A glutamate sits at the centre of this site, on a helix that it shares with an arginine and several nonpolar side chains. The target is a DUF3168 domain-containing protein from Corynebacterium, and the binder is a 112-residue nanobody, numbered sequentially along its chain. All structures and outcomes here reflect how a predictive model sees the interface, and none comes from an experiment.

Target sequence: MTDQRWGFPAHDDVVMNLLEDTFDTELVWVGSWEPDQDTADEYLATVIVTDNGYNTIDEERWATVEIEVQAEKRADAKRLAAEVATVLNALPGRDVRGVLVDDVVENTGPRMVGDIDHTKRTYGMVYTLAFRKQIVEGD

Starting nanobody: EVQLVESGGGLVQAGGSLRLSCVASGITISDDILAWYRQPPGNERDWVATIGPFVTDYADSVKGRFTVSRDNAKNTLYLQMNSLEPEDTATYYCWDNDNDIWGQGTLVTVSS

In silico complex, binder last:
Amino acid sequence: MTDQRWGFPAHDDVVMNLLEDTFDTELVWVGSWEPDQDTADEYLATVIVTDNGYNTIDEERWATVEIEVQAEKRADAKRLAAEVATVLNALPGRDVRGVLVDDVVENTGPRMVGDIDHTKRTYGMVYTLAFRKQIVEGD
Amino acid sequence: EVQLVESGGGLVQAGGSLRLSCVASGITISDDILAWYRQPPGNERDWVATIGPFVTDYADSVKGRFTVSRDNAKNTLYLQMNSLEPEDTATYYCWDNDNDIWGQGTLVTVSS
Repeated sequence: MTDQRWGFPAHDDVVMNLLEDTFDTELVWVGSWEPDQDTADEYLATVIVTDNGYNTIDEERWATVEIEVQAEKRADAKRLAAEVATVLNALPGRDVRGVLVDDVVENTGPRMVGDIDHTKRTYGMVYTLAFRKQIVEGD
Repeated sequence: EVQLVESGGGLVQAGGSLRLSCVASGITISDDILAWYRQPPGNERDWVATIGPFVTDYADSVKGRFTVSRDNAKNTLYLQMNSLEPEDTATYYCWDNDNDIWGQGTLVTVSS
């Protein structure tokens, strides 16, 4: 895709692209939906990135993602969540596949989310990313 | 006592290579999130690279030139630095995220 436009990037895509570029995707599934059980079973852990909205103030967009990390073992979920937090906190001023991220705010760092069915261990976190308008690709 | 000790720094000409080591004692770092930072003279400490069980990440300025790795049997974190530039001159620190422990640093000077 070579379409370009002046605007704001899709913040959930930016985060998913970052995680795909920095994590071992043979071990970790990354997506915007919870995968079905058969798919989830092929990975050590899953990372779900959810669009949690944005505000645009003075030509700057402040956009929030909710990230959930799930794994069968609590230690794996906790470790992966900490790694996601580390990557996001190092993101300010960096380029993700041609998209500049101006700033990152950790709204809620990794925390255990209740043990719903005892087959998955879940850690959740919330981050807000700041973007300026820029040339973005359509894909 | 728990500590991280960096070594391998020194003076090198531009285009050269160095390998830094960070040896941990008093803790096992095999499953930890570990990082390298650097502090150029007169400047703030900058993030360089991170390694964990699932992640490997690099600052844009070093991507493709630096490689972070670990040897769990030696309880050691490494930073292989290739194609060094004068802008890489800094004191390099290792950091254990899990224990929030820093080493004392090793100086790297890259001359043109």

The glutamate is E83. Initially, binder I33 in CDR1 lies against target R79, A82 and E83, while F54 in CDR2 sits among target F23, L27, V28, L44, R79, L80 and E83. The CDR2 backbone hydrogen-bonds to target T22 and D24. Binder W47, D57, Y58 and D60 gather around target R94. Each step is compared with the parent, the best design up to that point.

Step 1 introduces V55M, and predicted affinity increases. Like valine, this CDR2 methionine contacts target T22, F23 and E83, but it also reaches V87. The longer nonpolar side chain probably covers enough extra surface to outweigh binder F54 slipping away from target L27. V55M is carried forward.

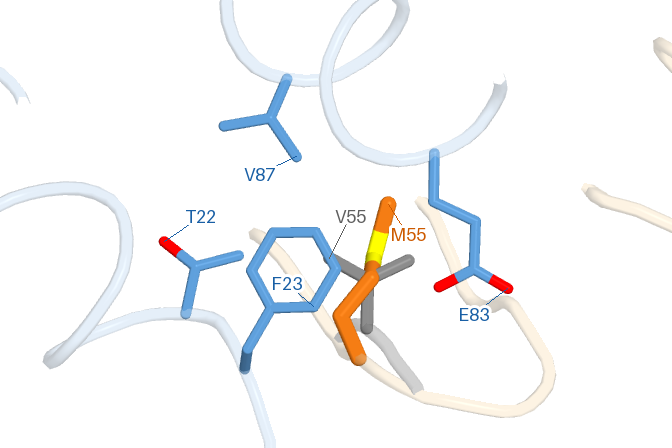
V55M beside target T22, F23, E83 and V87, with the old side chain gray, the new one orange and target residues blue. In every panel, a dashed line is a polar contact in that particular model; the text goes by what most predictions agree on, which may be fewer bonds.

In step 2, I33T is predicted to be deleterious. Isoleucine rests against target A82 and E83, whereas the smaller, more polar threonine only grazes R79 and E83. Binder W47 also loses target A90. Reduced nonpolar packing is a plausible cause, and the parent stands.

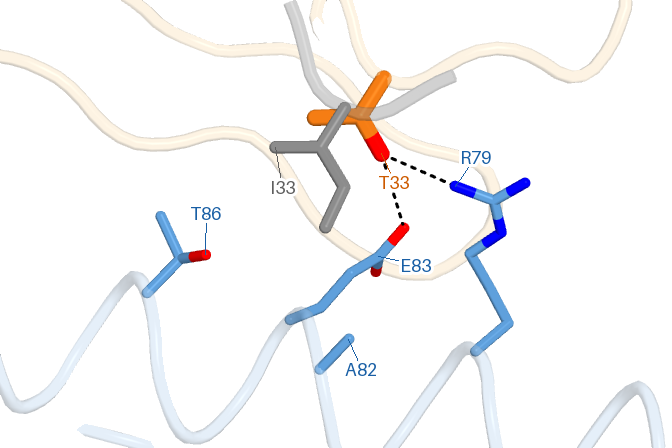
I33T with target R79, A82, E83 and T86.

With I33M+T56K+D57N in step 3, computed binding goes down sharply. M33 trades target A82 for T86, and K56 preserves the backbone hydrogen bond to T22. The neutral N57 still touches T22 but cannot keep aspartate's salt bridge to R94. Binder D60 loses its hold on target R94 and D95, and W47 leaves A90. Disruption around R94 may explain the decline, although the replacements cannot be separated here.

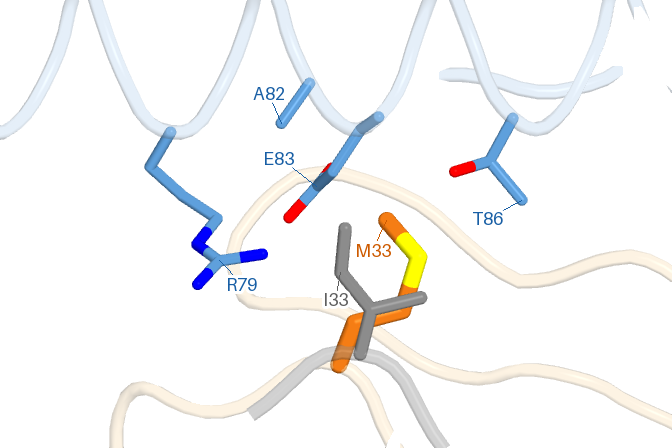
I33M with target R79, A82, E83 and T86.

Step 4, I33R+G52K+T56S, is far inferior by the score. The nanobody cannot be placed reliably, so no new contacts can be assigned. In the parent, I33 and G52 both lie near target E83. Long cationic side chains might crowd this space despite their complementary charge.

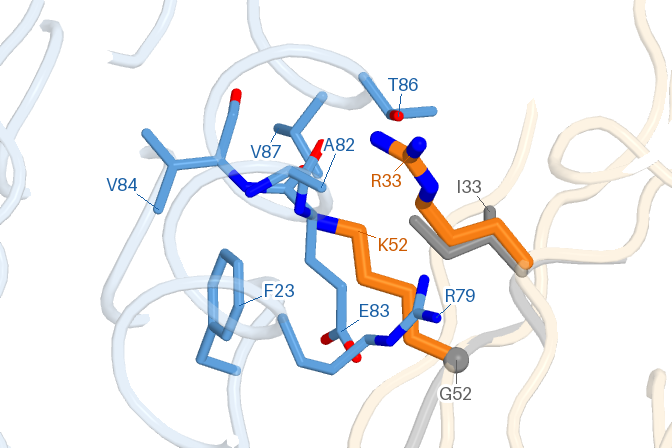
I33R+G52K laid onto the parent's pose, with target R79, A82, E83 and T86 among the residues drawn.

Step 5 makes I33E, and predicted affinity decreases steeply. Again the binding geometry is uncertain. Glutamate would put a negative charge beside target E83 and remove the hydrocarbon surface facing A82, either of which could be costly.

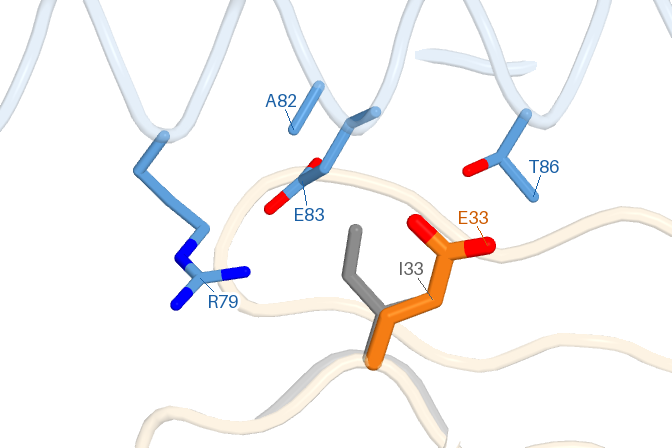
I33E laid onto the parent's pose, with target R79, A82, E83 and T86.

D57L, in step 6, is predicted to be strongly deleterious. Leucine retains the contact with target T22 but forfeits the R94 salt bridge. Binder Y58 and D60 also lose contacts with R94, and W47 with A90. A new salt bridge from binder D31 to target R79 does not compensate. This single replacement suggests that D57 helps hold the whole group around R94 in place.

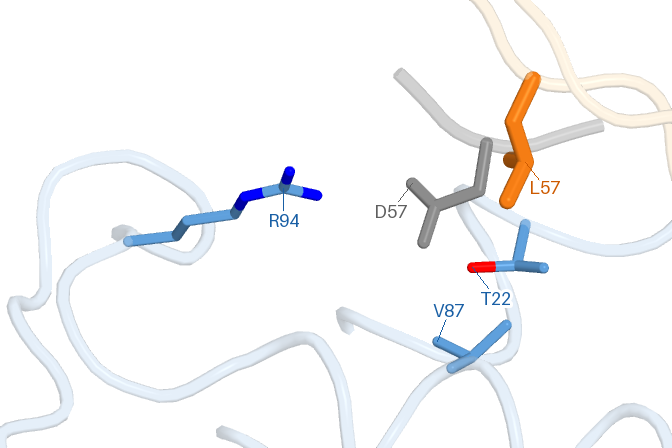
D57L with target T22, V87 and R94.

For F54W in step 7, computed binding goes up. The larger ring gains target L27 and D76, gives up F23 and V28, and keeps L44, R79, L80 and E83. The backbone hydrogen bonds to D24 and E83 persist, and binder P53 now touches E83. The pocket appears to accommodate a broader aromatic surface, and F54W joins V55M in the parent.

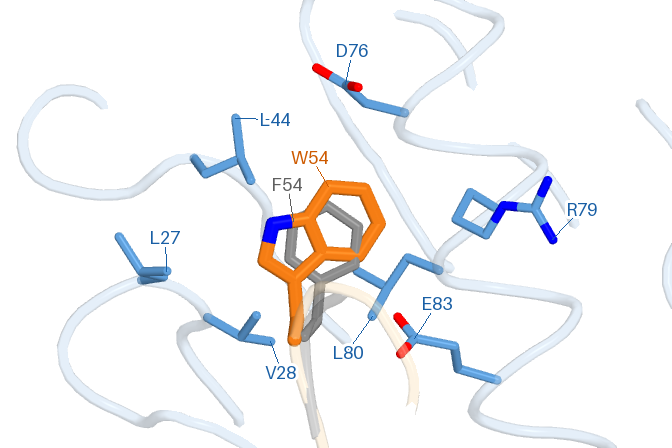
F54W with target L27, V28, L44, D76, R79, L80 and E83.

Step 8 introduces T56K, which is predicted to be neutral. Either residue bonds to target T22 through backbone atoms alone, which probably makes the side chain unimportant. Binder W54 picks up target V28 without evident benefit, and the parent is unchanged.

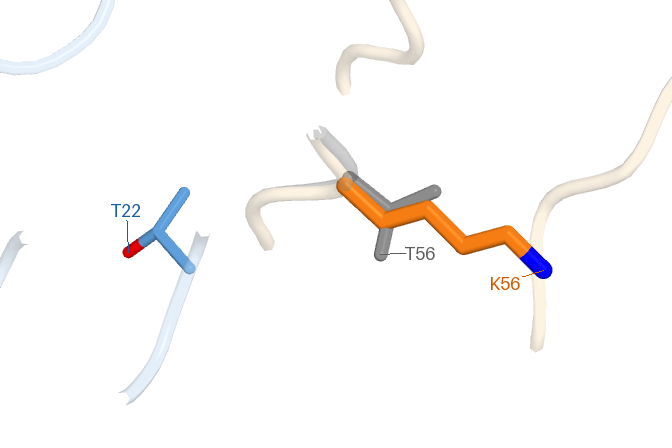
T56K beside target T22.

The step 9 variant, P53V+W54Y+T56K, is superior by the score. V53 stays against target R79 and, having the backbone NH that proline lacks, hydrogen-bonds to E83. Y54 exchanges L27 and L44 for F23 and V28 and adds a hydrogen bond to D76, presumably through its hydroxyl. K56 keeps the backbone bond to T22. Binder I33 gains target T86, while M55 regains V87 and releases T22. Since T56K alone makes no difference, the gain probably arises at position 53, position 54 or both. All three replacements are carried forward.

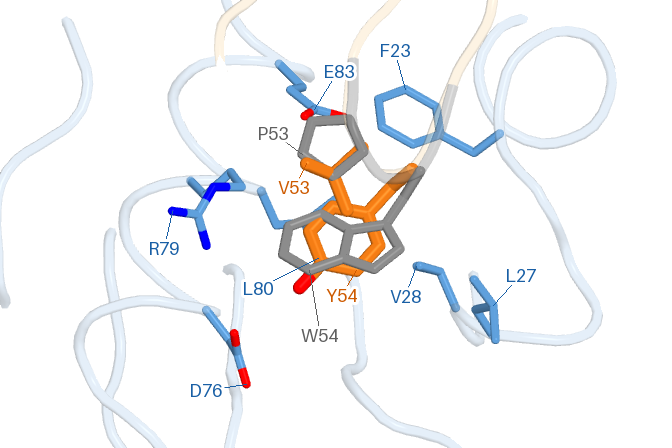
P53V+W54Y with target F23, L27, V28, D76, R79, L80 and E83.

In step 10, M55L causes predicted affinity to decrease. Leucine keeps target F23, E83 and V87, and even adds T22 and a backbone hydrogen bond to E83, so its own contacts do not explain the result. Elsewhere, binder Y54 loses its bond to target D76, and D60 disengages from R94 and D95. The branched side chain may shift the loop slightly. Methionine is retained.

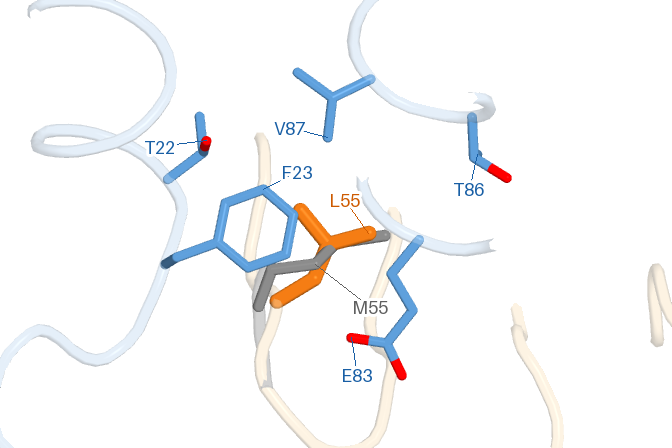
M55L with target T22, F23, E83, T86 and V87.

Computed binding goes down substantially with Y54F+D57S+Y58F in step 11. F54 remains in the pocket but has no hydroxyl to offer target D76. S57 loses the salt bridge and scarcely reaches T22 or R94, and binder D60 again lets go of R94 and D95. F58 preserves the backbone hydrogen bond to R94. The pattern resembles D57L, though position 54 may contribute too.

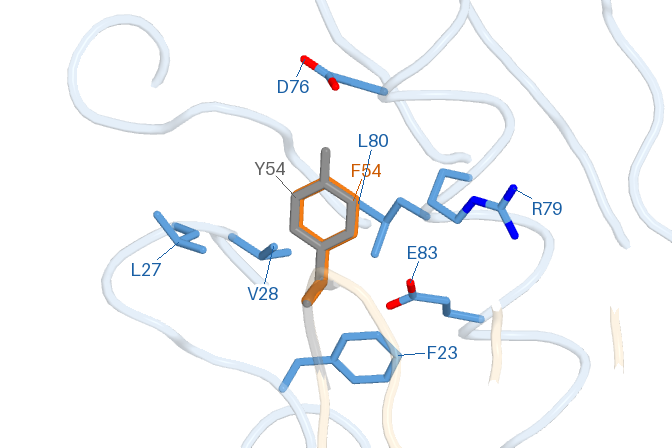
Y54F with target F23, L27, V28, D76, R79, L80 and E83.

Step 12 combines V53L+Y54Q+D57E and is predicted to be highly deleterious. No dependable arrangement of the complex emerges. Glutamine removes the ring that lies against target F23 and L80, leucine adds bulk near R79, and glutamate lengthens the acid facing R94. Any of these could be responsible.

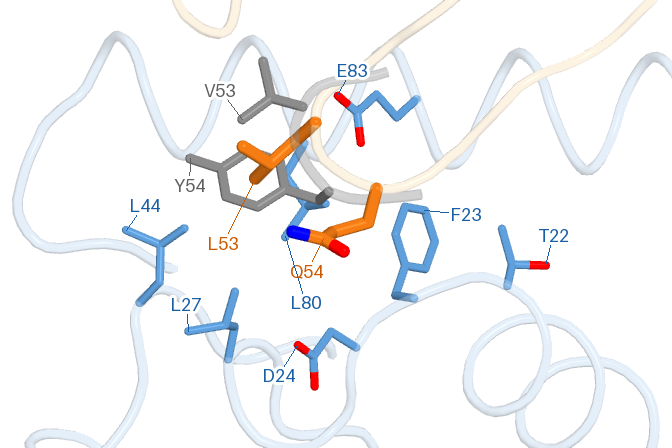
V53L+Y54Q laid onto the parent's pose, with target F23, D24, L80 and E83 among the residues drawn.

Predicted affinity decreases markedly for I33V+Y54H+D57G in step 13. The nanobody's position is unresolved here as well. Valine offers less surface to target A82 and T86, histidine is smaller and more polar than tyrosine, and glycine cannot form a salt bridge with R94. Several anchors may weaken together.

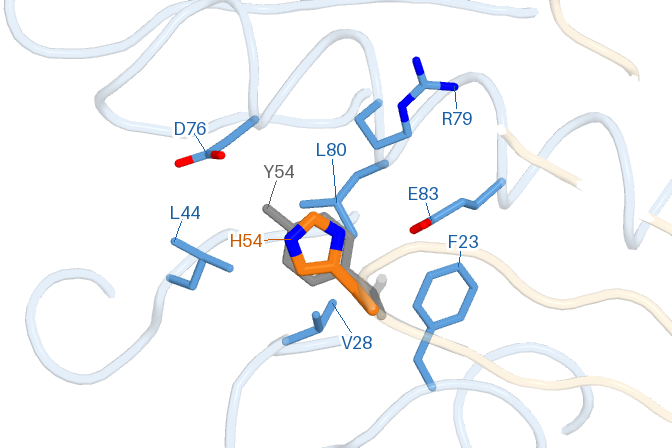
Y54H laid onto the parent's pose, with target F23, V28, D76, L80 and E83 among the residues drawn.

In step 14, T50I+Y54L+Y58L proves much inferior by the score. Binder position 50 only brushes target T86 before and after. L54 contacts the pocket's nonpolar residues but loses R79, the packing against E83 and the bond to D76. L58 no longer hydrogen-bonds to R94, binder D60 loses R94 and D95, and I33 loses A82. With losses across the site, no single replacement can be blamed.

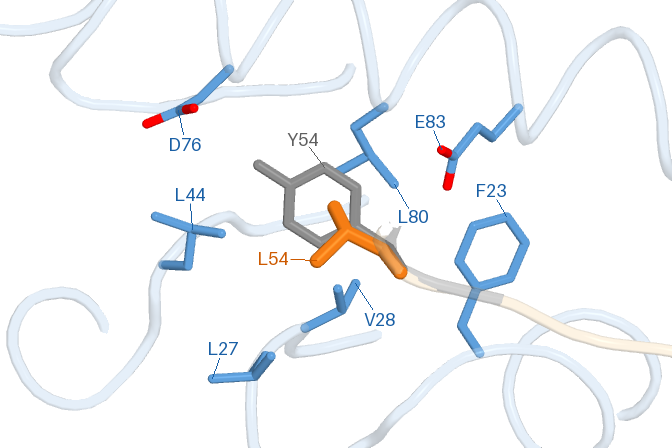
Y54L with target F23, L27, V28, L44, D76, L80 and E83.

Step 15 makes Y54D, and computed binding goes down. Aspartate keeps the backbone hydrogen bonds and forms a salt bridge with target R79, but loses V28 and D76 and brings its charge close to E83. The new ion pair seems a poor exchange for a ring in this largely nonpolar pocket, and tyrosine stays.

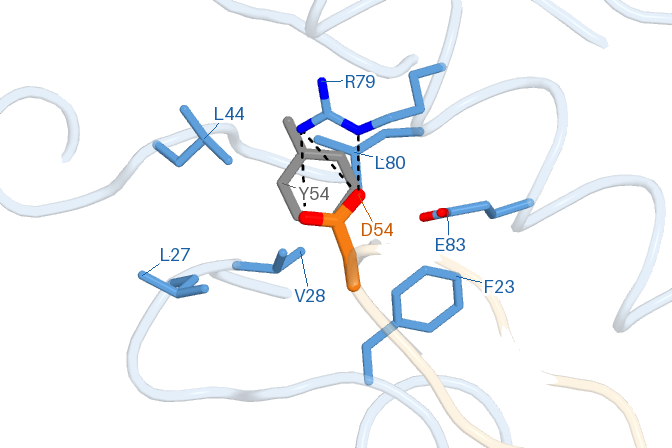
Y54D with target F23, L27, V28, L44, R79, L80 and E83.

The best design overall is that of step 9, which differs from the start by P53V+F54Y+V55M+T56K and has far higher predicted affinity.

Final nanobody: EVQLVESGGGLVQAGGSLRLSCVASGITISDDILAWYRQPPGNERDWVATIGVYMKDYADSVKGRFTVSRDNAKNTLYLQMNSLEPEDTATYYCWDNDNDIWGQGTLVTVSS

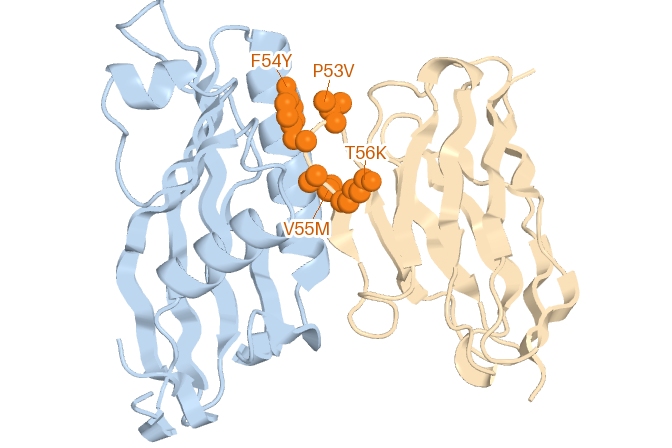
The final complex, with the target pale blue, the binder pale orange and side chains that differ from the start as orange spheres.

Against this target, the predictions favor an interface carried by CDR2, with its backbone bonded to target T22, D24 and E83. Binder position 54 suits a large aromatic side chain in the pocket by F23, V28 and L80. Tryptophan outperforms phenylalanine there, and the best design pairs a tyrosine reaching D76 with V53. Position 55 prefers methionine, long and unbranched, against F23 and V87. Position 33 does best with isoleucine against A82, E83 and T86, and position 57 with aspartate facing R94, supported by W47, Y58 and D60. Position 56 accepts threonine or lysine.

The predictions disfavor small polar or acidic residues at position 33, valine or leucine at 55, and aspartate at 54, even with a salt bridge to target R79. Every variant lacking binder D57 is computed to bind much more weakly, so its pairing with target R94 is worth preserving.